Nanobody side chains at the surface of HypC

The starting design was a 119-residue nanobody that sat along a helix of its target, the hydrogenase expression/formation protein HypC. Every structure and every effect on binding described here was computed rather than measured.

Target sequence: MCLGIPMLVRAVDDSHALCHGRGETRRISLALIEPPPPGSWVLVHLDTARAVLDPAEAAAIDAALDALEAAMTGTPLPDPADDPPPTLPPHLRERLQ

Starting nanobody: QLQLVESGGGLVQPGGSLRLSCEASGFTFEALLKYWYRQAPGKQRELVAFIVRNGIAAYADSVKGRFTISRDNAKNTVYLQMNSLRPEDTAIYYCVTEILLGGESVRYWGKGTPVTVSS

With each chain numbered sequentially, nanobody residues L33, L47 and F50 covered a nonpolar helical face made of target A60, I61, A64, L65, A67 and L68. Nearby, R53 in CDR2 formed salt bridges with target D54 and E57, while I56 rested on target strand residues L43 and R50. Parts of CDR1 and CDR3 reached L92 and L96 near the target's C-terminus. Each trial was compared with the parent sequence, the best design up to that point.

1. The swap L32→Y in CDR1 made predicted binding weaker. Leucine had rested against target A56 and E57 at the start of the helix, and the tyrosine variant could not be placed reliably. The larger, stiffer ring may have been hard to fit there.

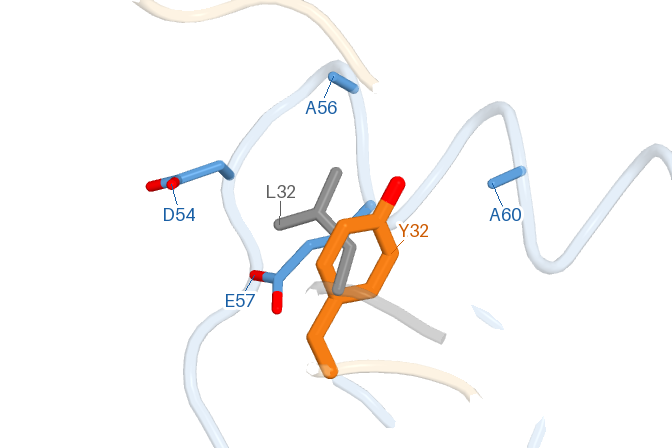
L32→Y, with the old side chain in gray, the new one in orange, and target D54, A56, E57 and A60 in blue. These views use one predicted model apiece and draw its polar contacts as dashes; some don't hold up in repeat predictions, and the text doesn't count them.

2. With R53→S in CDR2, predicted affinity fell. Arginine had paired its positive charge with target D54 and E57, and without it no dependable pose emerged. Serine is short and neutral, so the loss of those salt bridges was the likely cause.

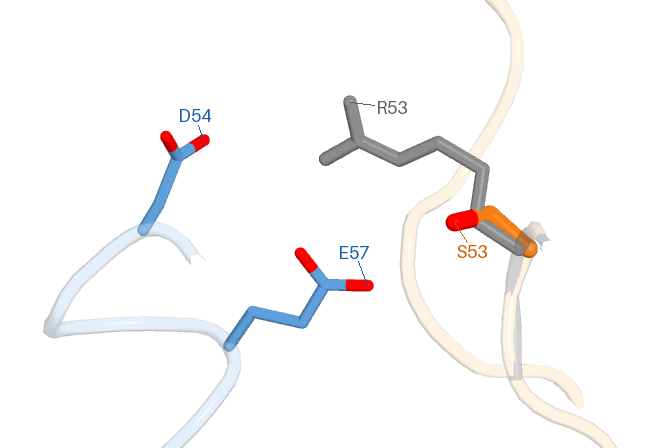
R53→S, laid onto the parent's pose beside target D54 and E57.

3. N54→D, also in CDR2, left predicted binding about the same. Asparagine had only grazed target L43, R50 and A51, and aspartate stayed in similarly light contact with L43 and A51. The pose shifted and nanobody L101 came away from target L96, apparently at little net cost. The starting design remained the parent sequence.

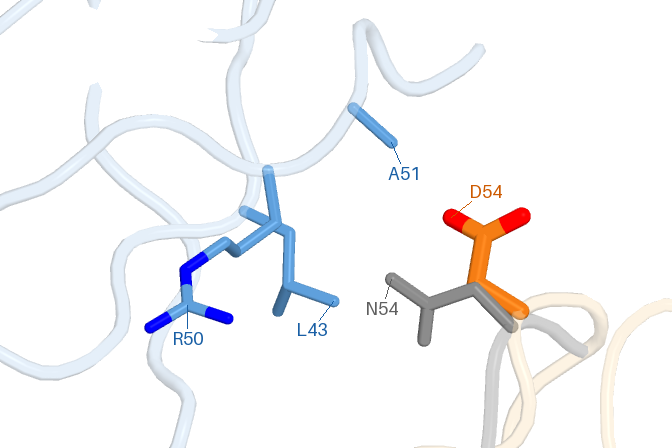
N54→D near target L43, R50 and A51.

4. This trial combined N54→F in CDR2 with R107→K in CDR3, and predicted affinity rose. Phenylalanine settled onto target A51, which asparagine had only brushed. Position 107 stayed peripheral, skimming target P86 instead of A63 and D82. As the pose moved, nanobody L100 replaced L32 against target A56, and nanobody R53 lost its salt bridge to target D54. A nonpolar ring on the strand was a plausible source of the gain, but neither swap was tested alone. Both entered the parent sequence.

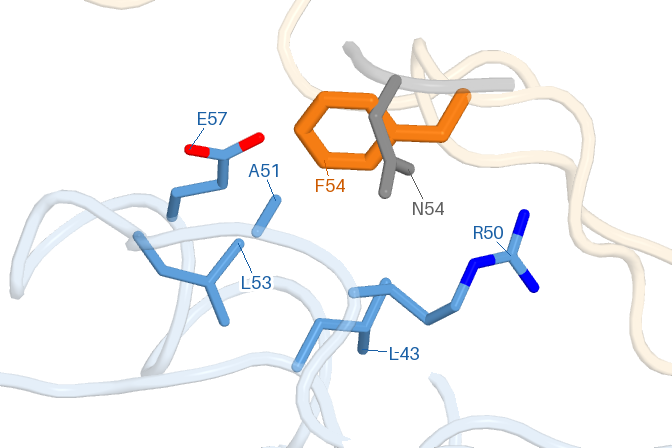
N54→F among target L43, R50, A51, L53 and E57.

5. Y59→M in CDR2, together with K107→N, gave much weaker predicted binding. Tyrosine had lightly touched target L68, as lysine had target P86, and the variant had no trustworthy pose. Such faint contacts did not explain so large a loss, and neither swap could be singled out.

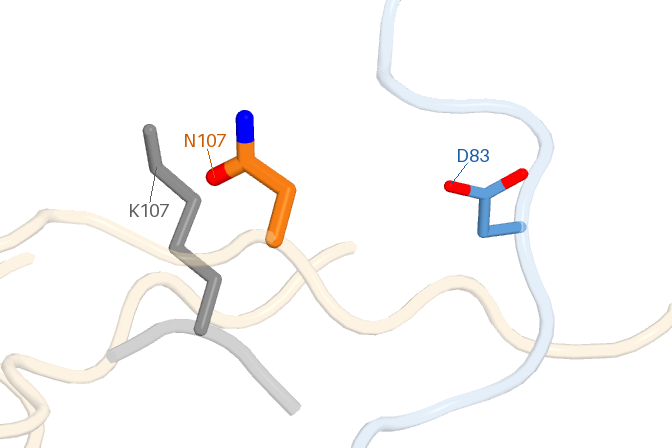
K107→N near target D83.

6. After V52→L in CDR2, predicted affinity was essentially unchanged. Valine had leaned on target I61, and the longer leucine also reached target L3 and L43. Touching more of the target brought no evident benefit, and the parent sequence kept valine.

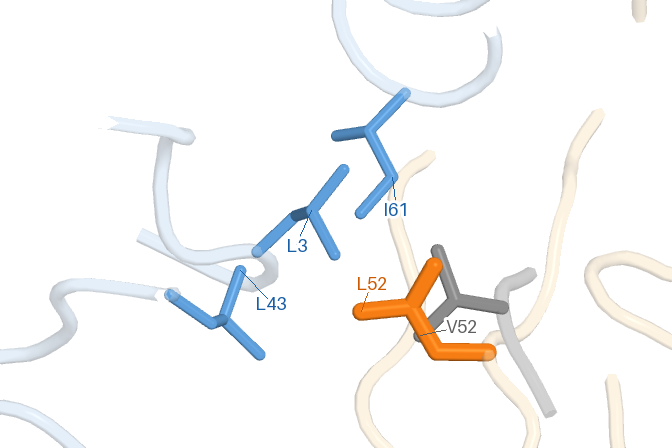
V52→L with target L3, L43 and I61.

7. At the same position, V52→T made predicted binding much stronger. Threonine lay against target I61 just as valine had, although the pose shifted. It retains valine's branched shape while exchanging a methyl group for a hydroxyl, which may have let the loop seat differently, but the contacts alone did not account for the gain. T52 joined F54 and K107 in the parent sequence.

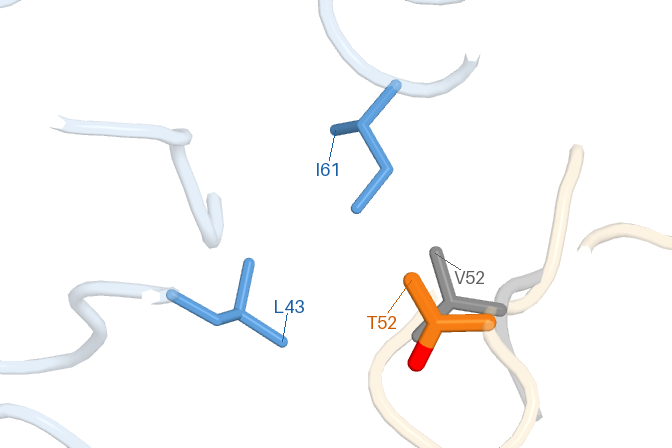
V52→T beside target L43 and I61.

8. When L33→P was introduced in CDR1, predicted affinity fell sharply. Leucine had covered target A60 and I61 on the helix, and the proline variant found no convincing placement. Proline has less reach and restricts the backbone, so it may have both removed nonpolar contact and distorted the loop.

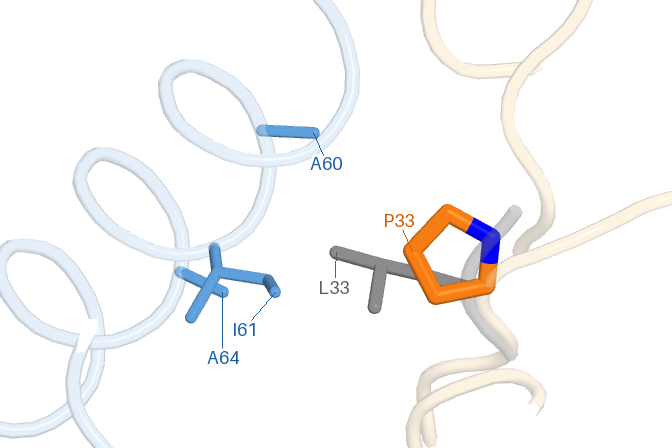
L33→P, overlaid on the parent's pose near target A60, I61 and A64.

9. The CDR2 swaps F50→K and F54→G together left predicted binding far weaker. Nanobody F50 had spread across target I61, A64, L65 and L68, while F54 by then lay on target A51 and L53. No reliable complex was obtained. Bringing a charge to the nonpolar helix and stripping a ring from the neighboring patch could each have been costly.

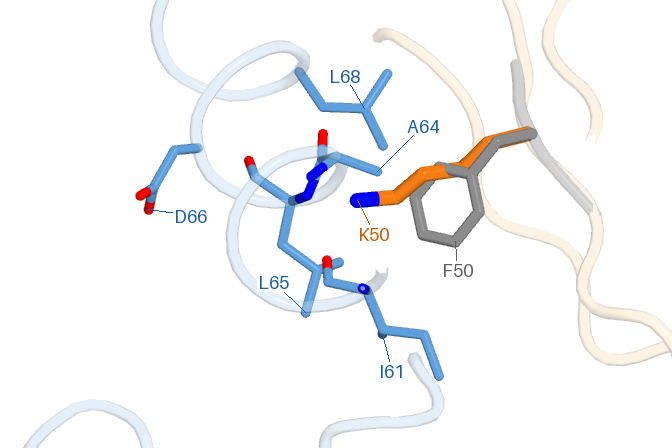
F50→K, laid onto the parent's pose with target I61, A64, L65, D66 and L68.

10. With T52→A, predicted affinity fell steeply. Alanine still met target I61, but the pose changed: nanobody F54 left target L53, and nanobody I56 left target H45. A new hydrogen bond from nanobody R53 to the backbone of target V52 did not compensate. Since every residue tried at position 52 reached target I61, threonine's advantage may have lain in how it positioned the rest of CDR2.

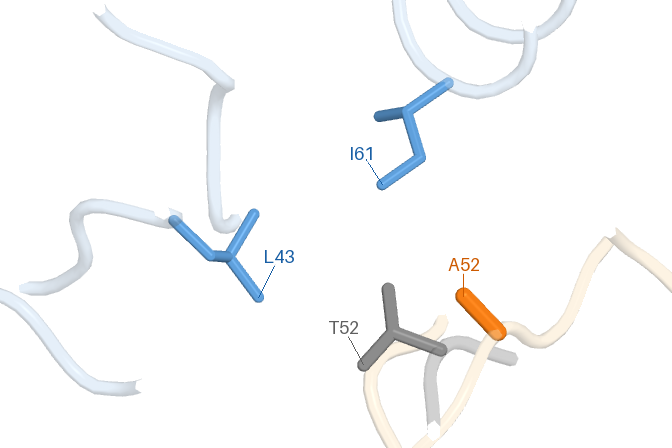
T52→A next to target L43 and I61.

11. F50→S, made alone, produced much weaker predicted binding. The ring had spanned target I61, A64, L65 and L68, and the serine variant could not be positioned with confidence. A small polar side chain probably could not cover these successive helical turns, and here the loss could be assigned to position 50 itself.

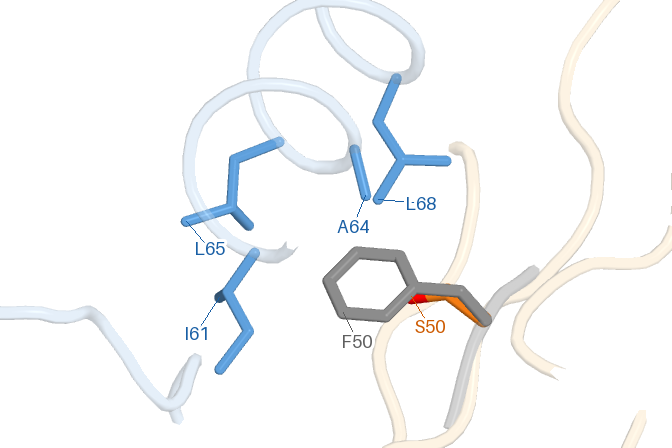
F50→S, overlaid on the parent's pose beside target I61, A64, L65 and L68.

12. The swap Y35→D in CDR1 brought a large fall in predicted affinity. Tyrosine had sat against target A64, whereas the aspartate variant yielded no credible pose. Alanine leaves room for a ring to lie close to a helix but offers nothing to a negative charge, which probably made aspartate a poor match.

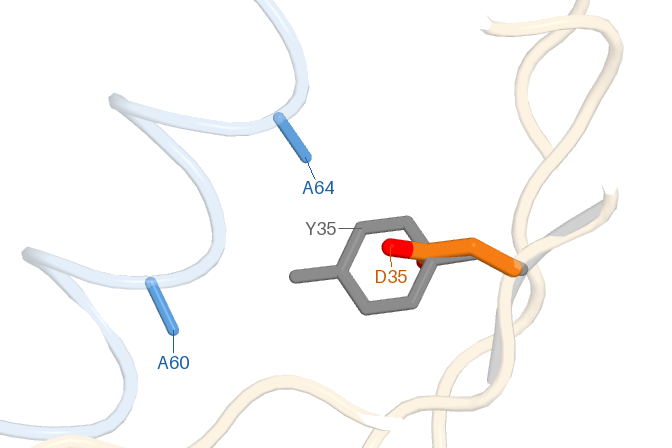
Y35→D, laid onto the parent's pose near target A60 and A64.

13. F54→D was paired with E98→L in CDR3, and predicted binding became weaker. Aspartate kept phenylalanine's contact with target A51 but not L53, and brought its negative charge close to target E57. In the shifted pose, nanobody R53 no longer lay snugly against that glutamate. Position 98 only grazed target A60 before and after. Charge repulsion and loss of the ring were reasonable suspects, though aspartate had been no worse than asparagine in trial 3, and the CDR3 swap may have contributed.

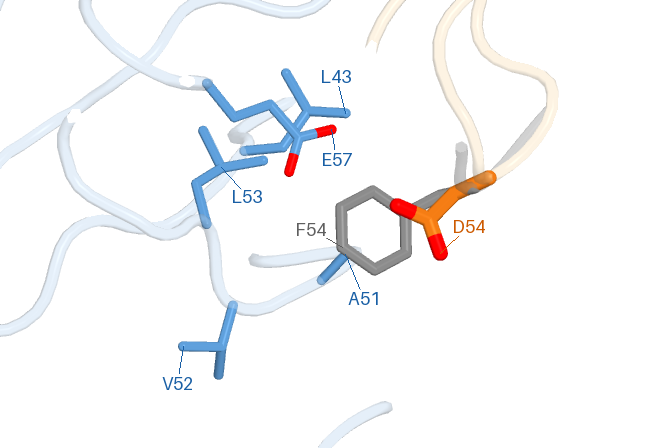
F54→D among target L43, A51, V52, L53 and E57.

14. With L32→I in CDR1, predicted affinity rose. Both isomers rested against target E57, but the pose adjusted and nanobody L100 gained contact with target D54. Isoleucine branches closer to the backbone, and that shape may have suited the start of the helix better than leucine or the bulky tyrosine. I32 was carried into the parent sequence.

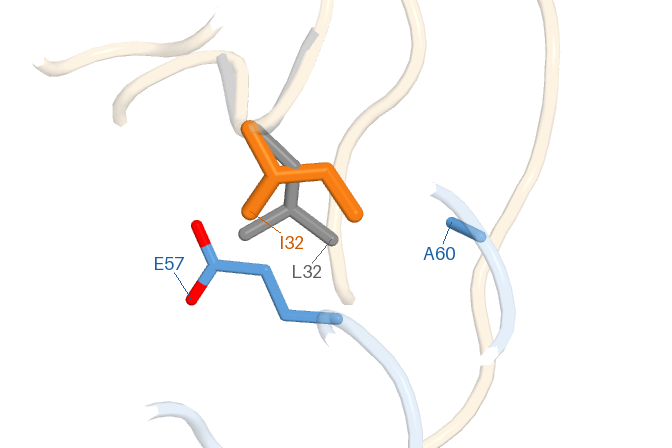
L32→I near target E57 and A60, with the earlier nanobody laid onto the new pose.

15. Combining I32→L with F54→Y made predicted binding much weaker. The restored leucine lost touch with target E57 and found no steady partner. Phenylalanine had covered target L43, A51 and L53, but tyrosine lay elsewhere, against target R22 and D62. Nanobody R53 lost its close fit against target E57, and nanobody L100 left target D54 and A56. Undoing the previous gain probably explained part of the loss, while its size suggested that the added hydroxyl also mattered.

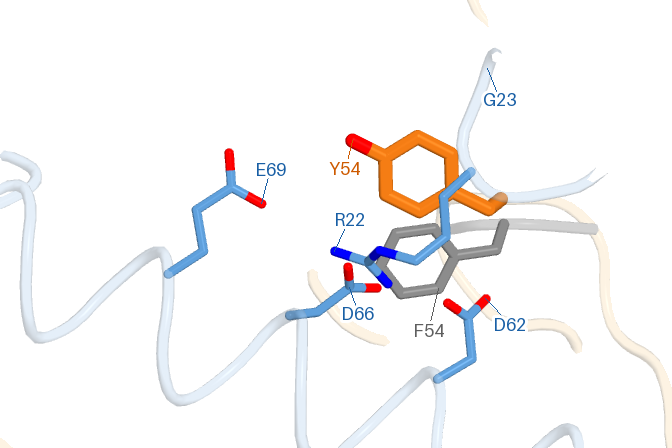
F54→Y near target R22, G23, D62, D66 and E69, with the parent laid onto the new pose.

16. After T28→W in CDR1, predicted affinity fell a long way. Neither threonine nor tryptophan made lasting contact with the target, so direct contacts gave no explanation. The pose did shift, parting nanobody F54 from target L43, which suggested that the bulky ring acted indirectly, perhaps through the shape of CDR1.

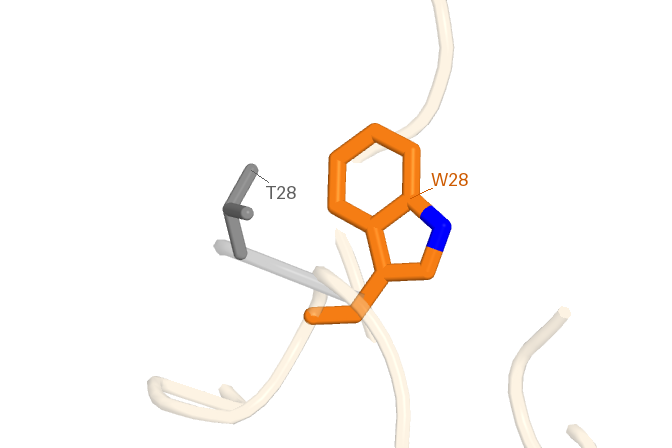
T28→W, with the parent laid onto the new pose and no target residue close enough to be drawn.

17. R53→S came with Y108→F in CDR3, and predicted binding was far weaker. Arginine had lain along target E57 and formed a salt bridge with it, whereas serine scarcely reached it. Neither ring at position 108 engaged the target steadily. In the altered pose, nanobody W109 met and hydrogen-bonded to target D83 without making up the difference. The result agreed with trial 2 on the value of arginine, although the second swap's share remained unknown.

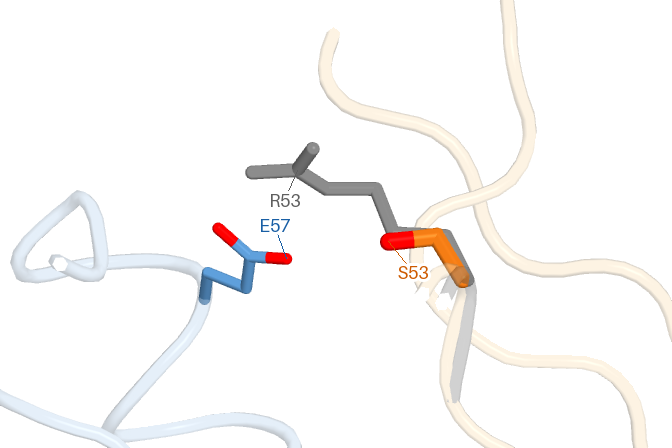
R53→S beside target E57, with the parent overlaid on the new pose.

18. With F54→R in CDR2 and L100→G in CDR3, predicted affinity fell heavily. Phenylalanine had covered target L43, A51 and L53, leucine had rested on target D54 and A56, and the variant's placement was uncertain. One swap brought a charge to a nonpolar patch and the other removed a side chain altogether, so either or both could have been responsible.

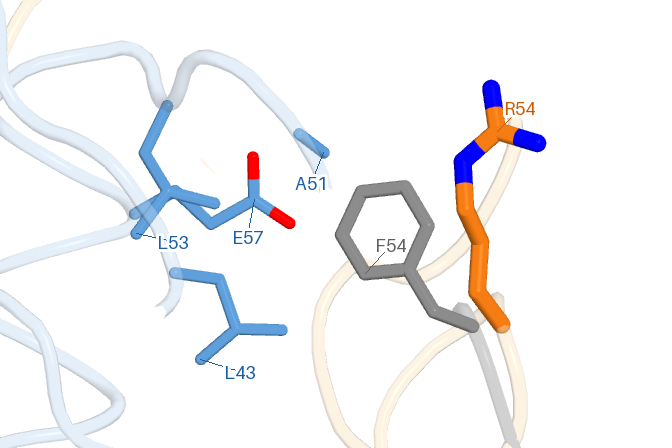
F54→R, laid onto the parent's pose near target L43, A51, L53 and E57.

The best design overall came from trial 14 and carried L32→I, V52→T, N54→F and R107→K. Its predicted binding was much stronger than that of the starting design, and its interface was modelled with confidence.

Final nanobody: QLQLVESGGGLVQPGGSLRLSCEASGFTFEAILKYWYRQAPGKQRELVAFITRFGIAAYADSVKGRFTISRDNAKNTVYLQMNSLRPEDTAIYYCVTEILLGGESVKYWGKGTPVTVSS

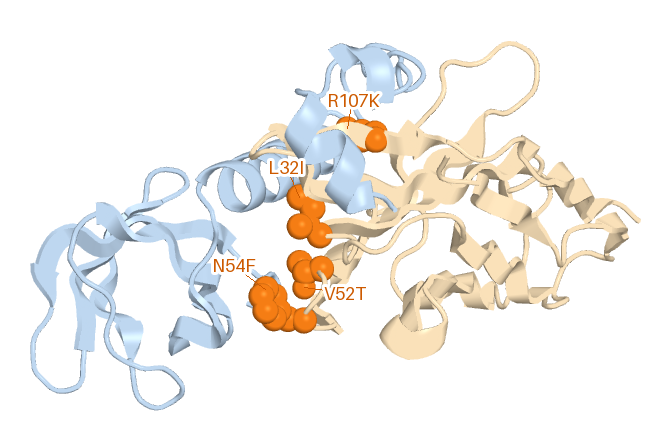
The whole final complex, with HypC in pale blue, the nanobody in pale orange, and the side chains that differ from the start as orange spheres.

Against HypC, the predictions favored broad nonpolar cover of the target helix from A60 to L68, supplied by nanobody L33 and L47 and the aromatic rings of Y35 and F50. At the helix's acidic start, they favored isoleucine at nanobody position 32 and a positively charged arginine at 53, both against target E57. Position 52 did best with threonine against target I61, ahead of valine, leucine and alanine.

The favored design also placed nanobody F54 on the nonpolar patch of target L43, A51 and L53, and nanobody L100 on target D54 and A56, although the evidence for both came from paired swaps. Nanobody F29, R45, I56, L101 and W109 completed the interface but, like L47, were never varied. The predictions argued against small polar or charged replacements for the rings on the helix, proline at nanobody position 33, serine at 53, and bulky aromatics at 28 or 32. More tentatively, they disfavored trading F54 for glycine, tyrosine or a charged side chain.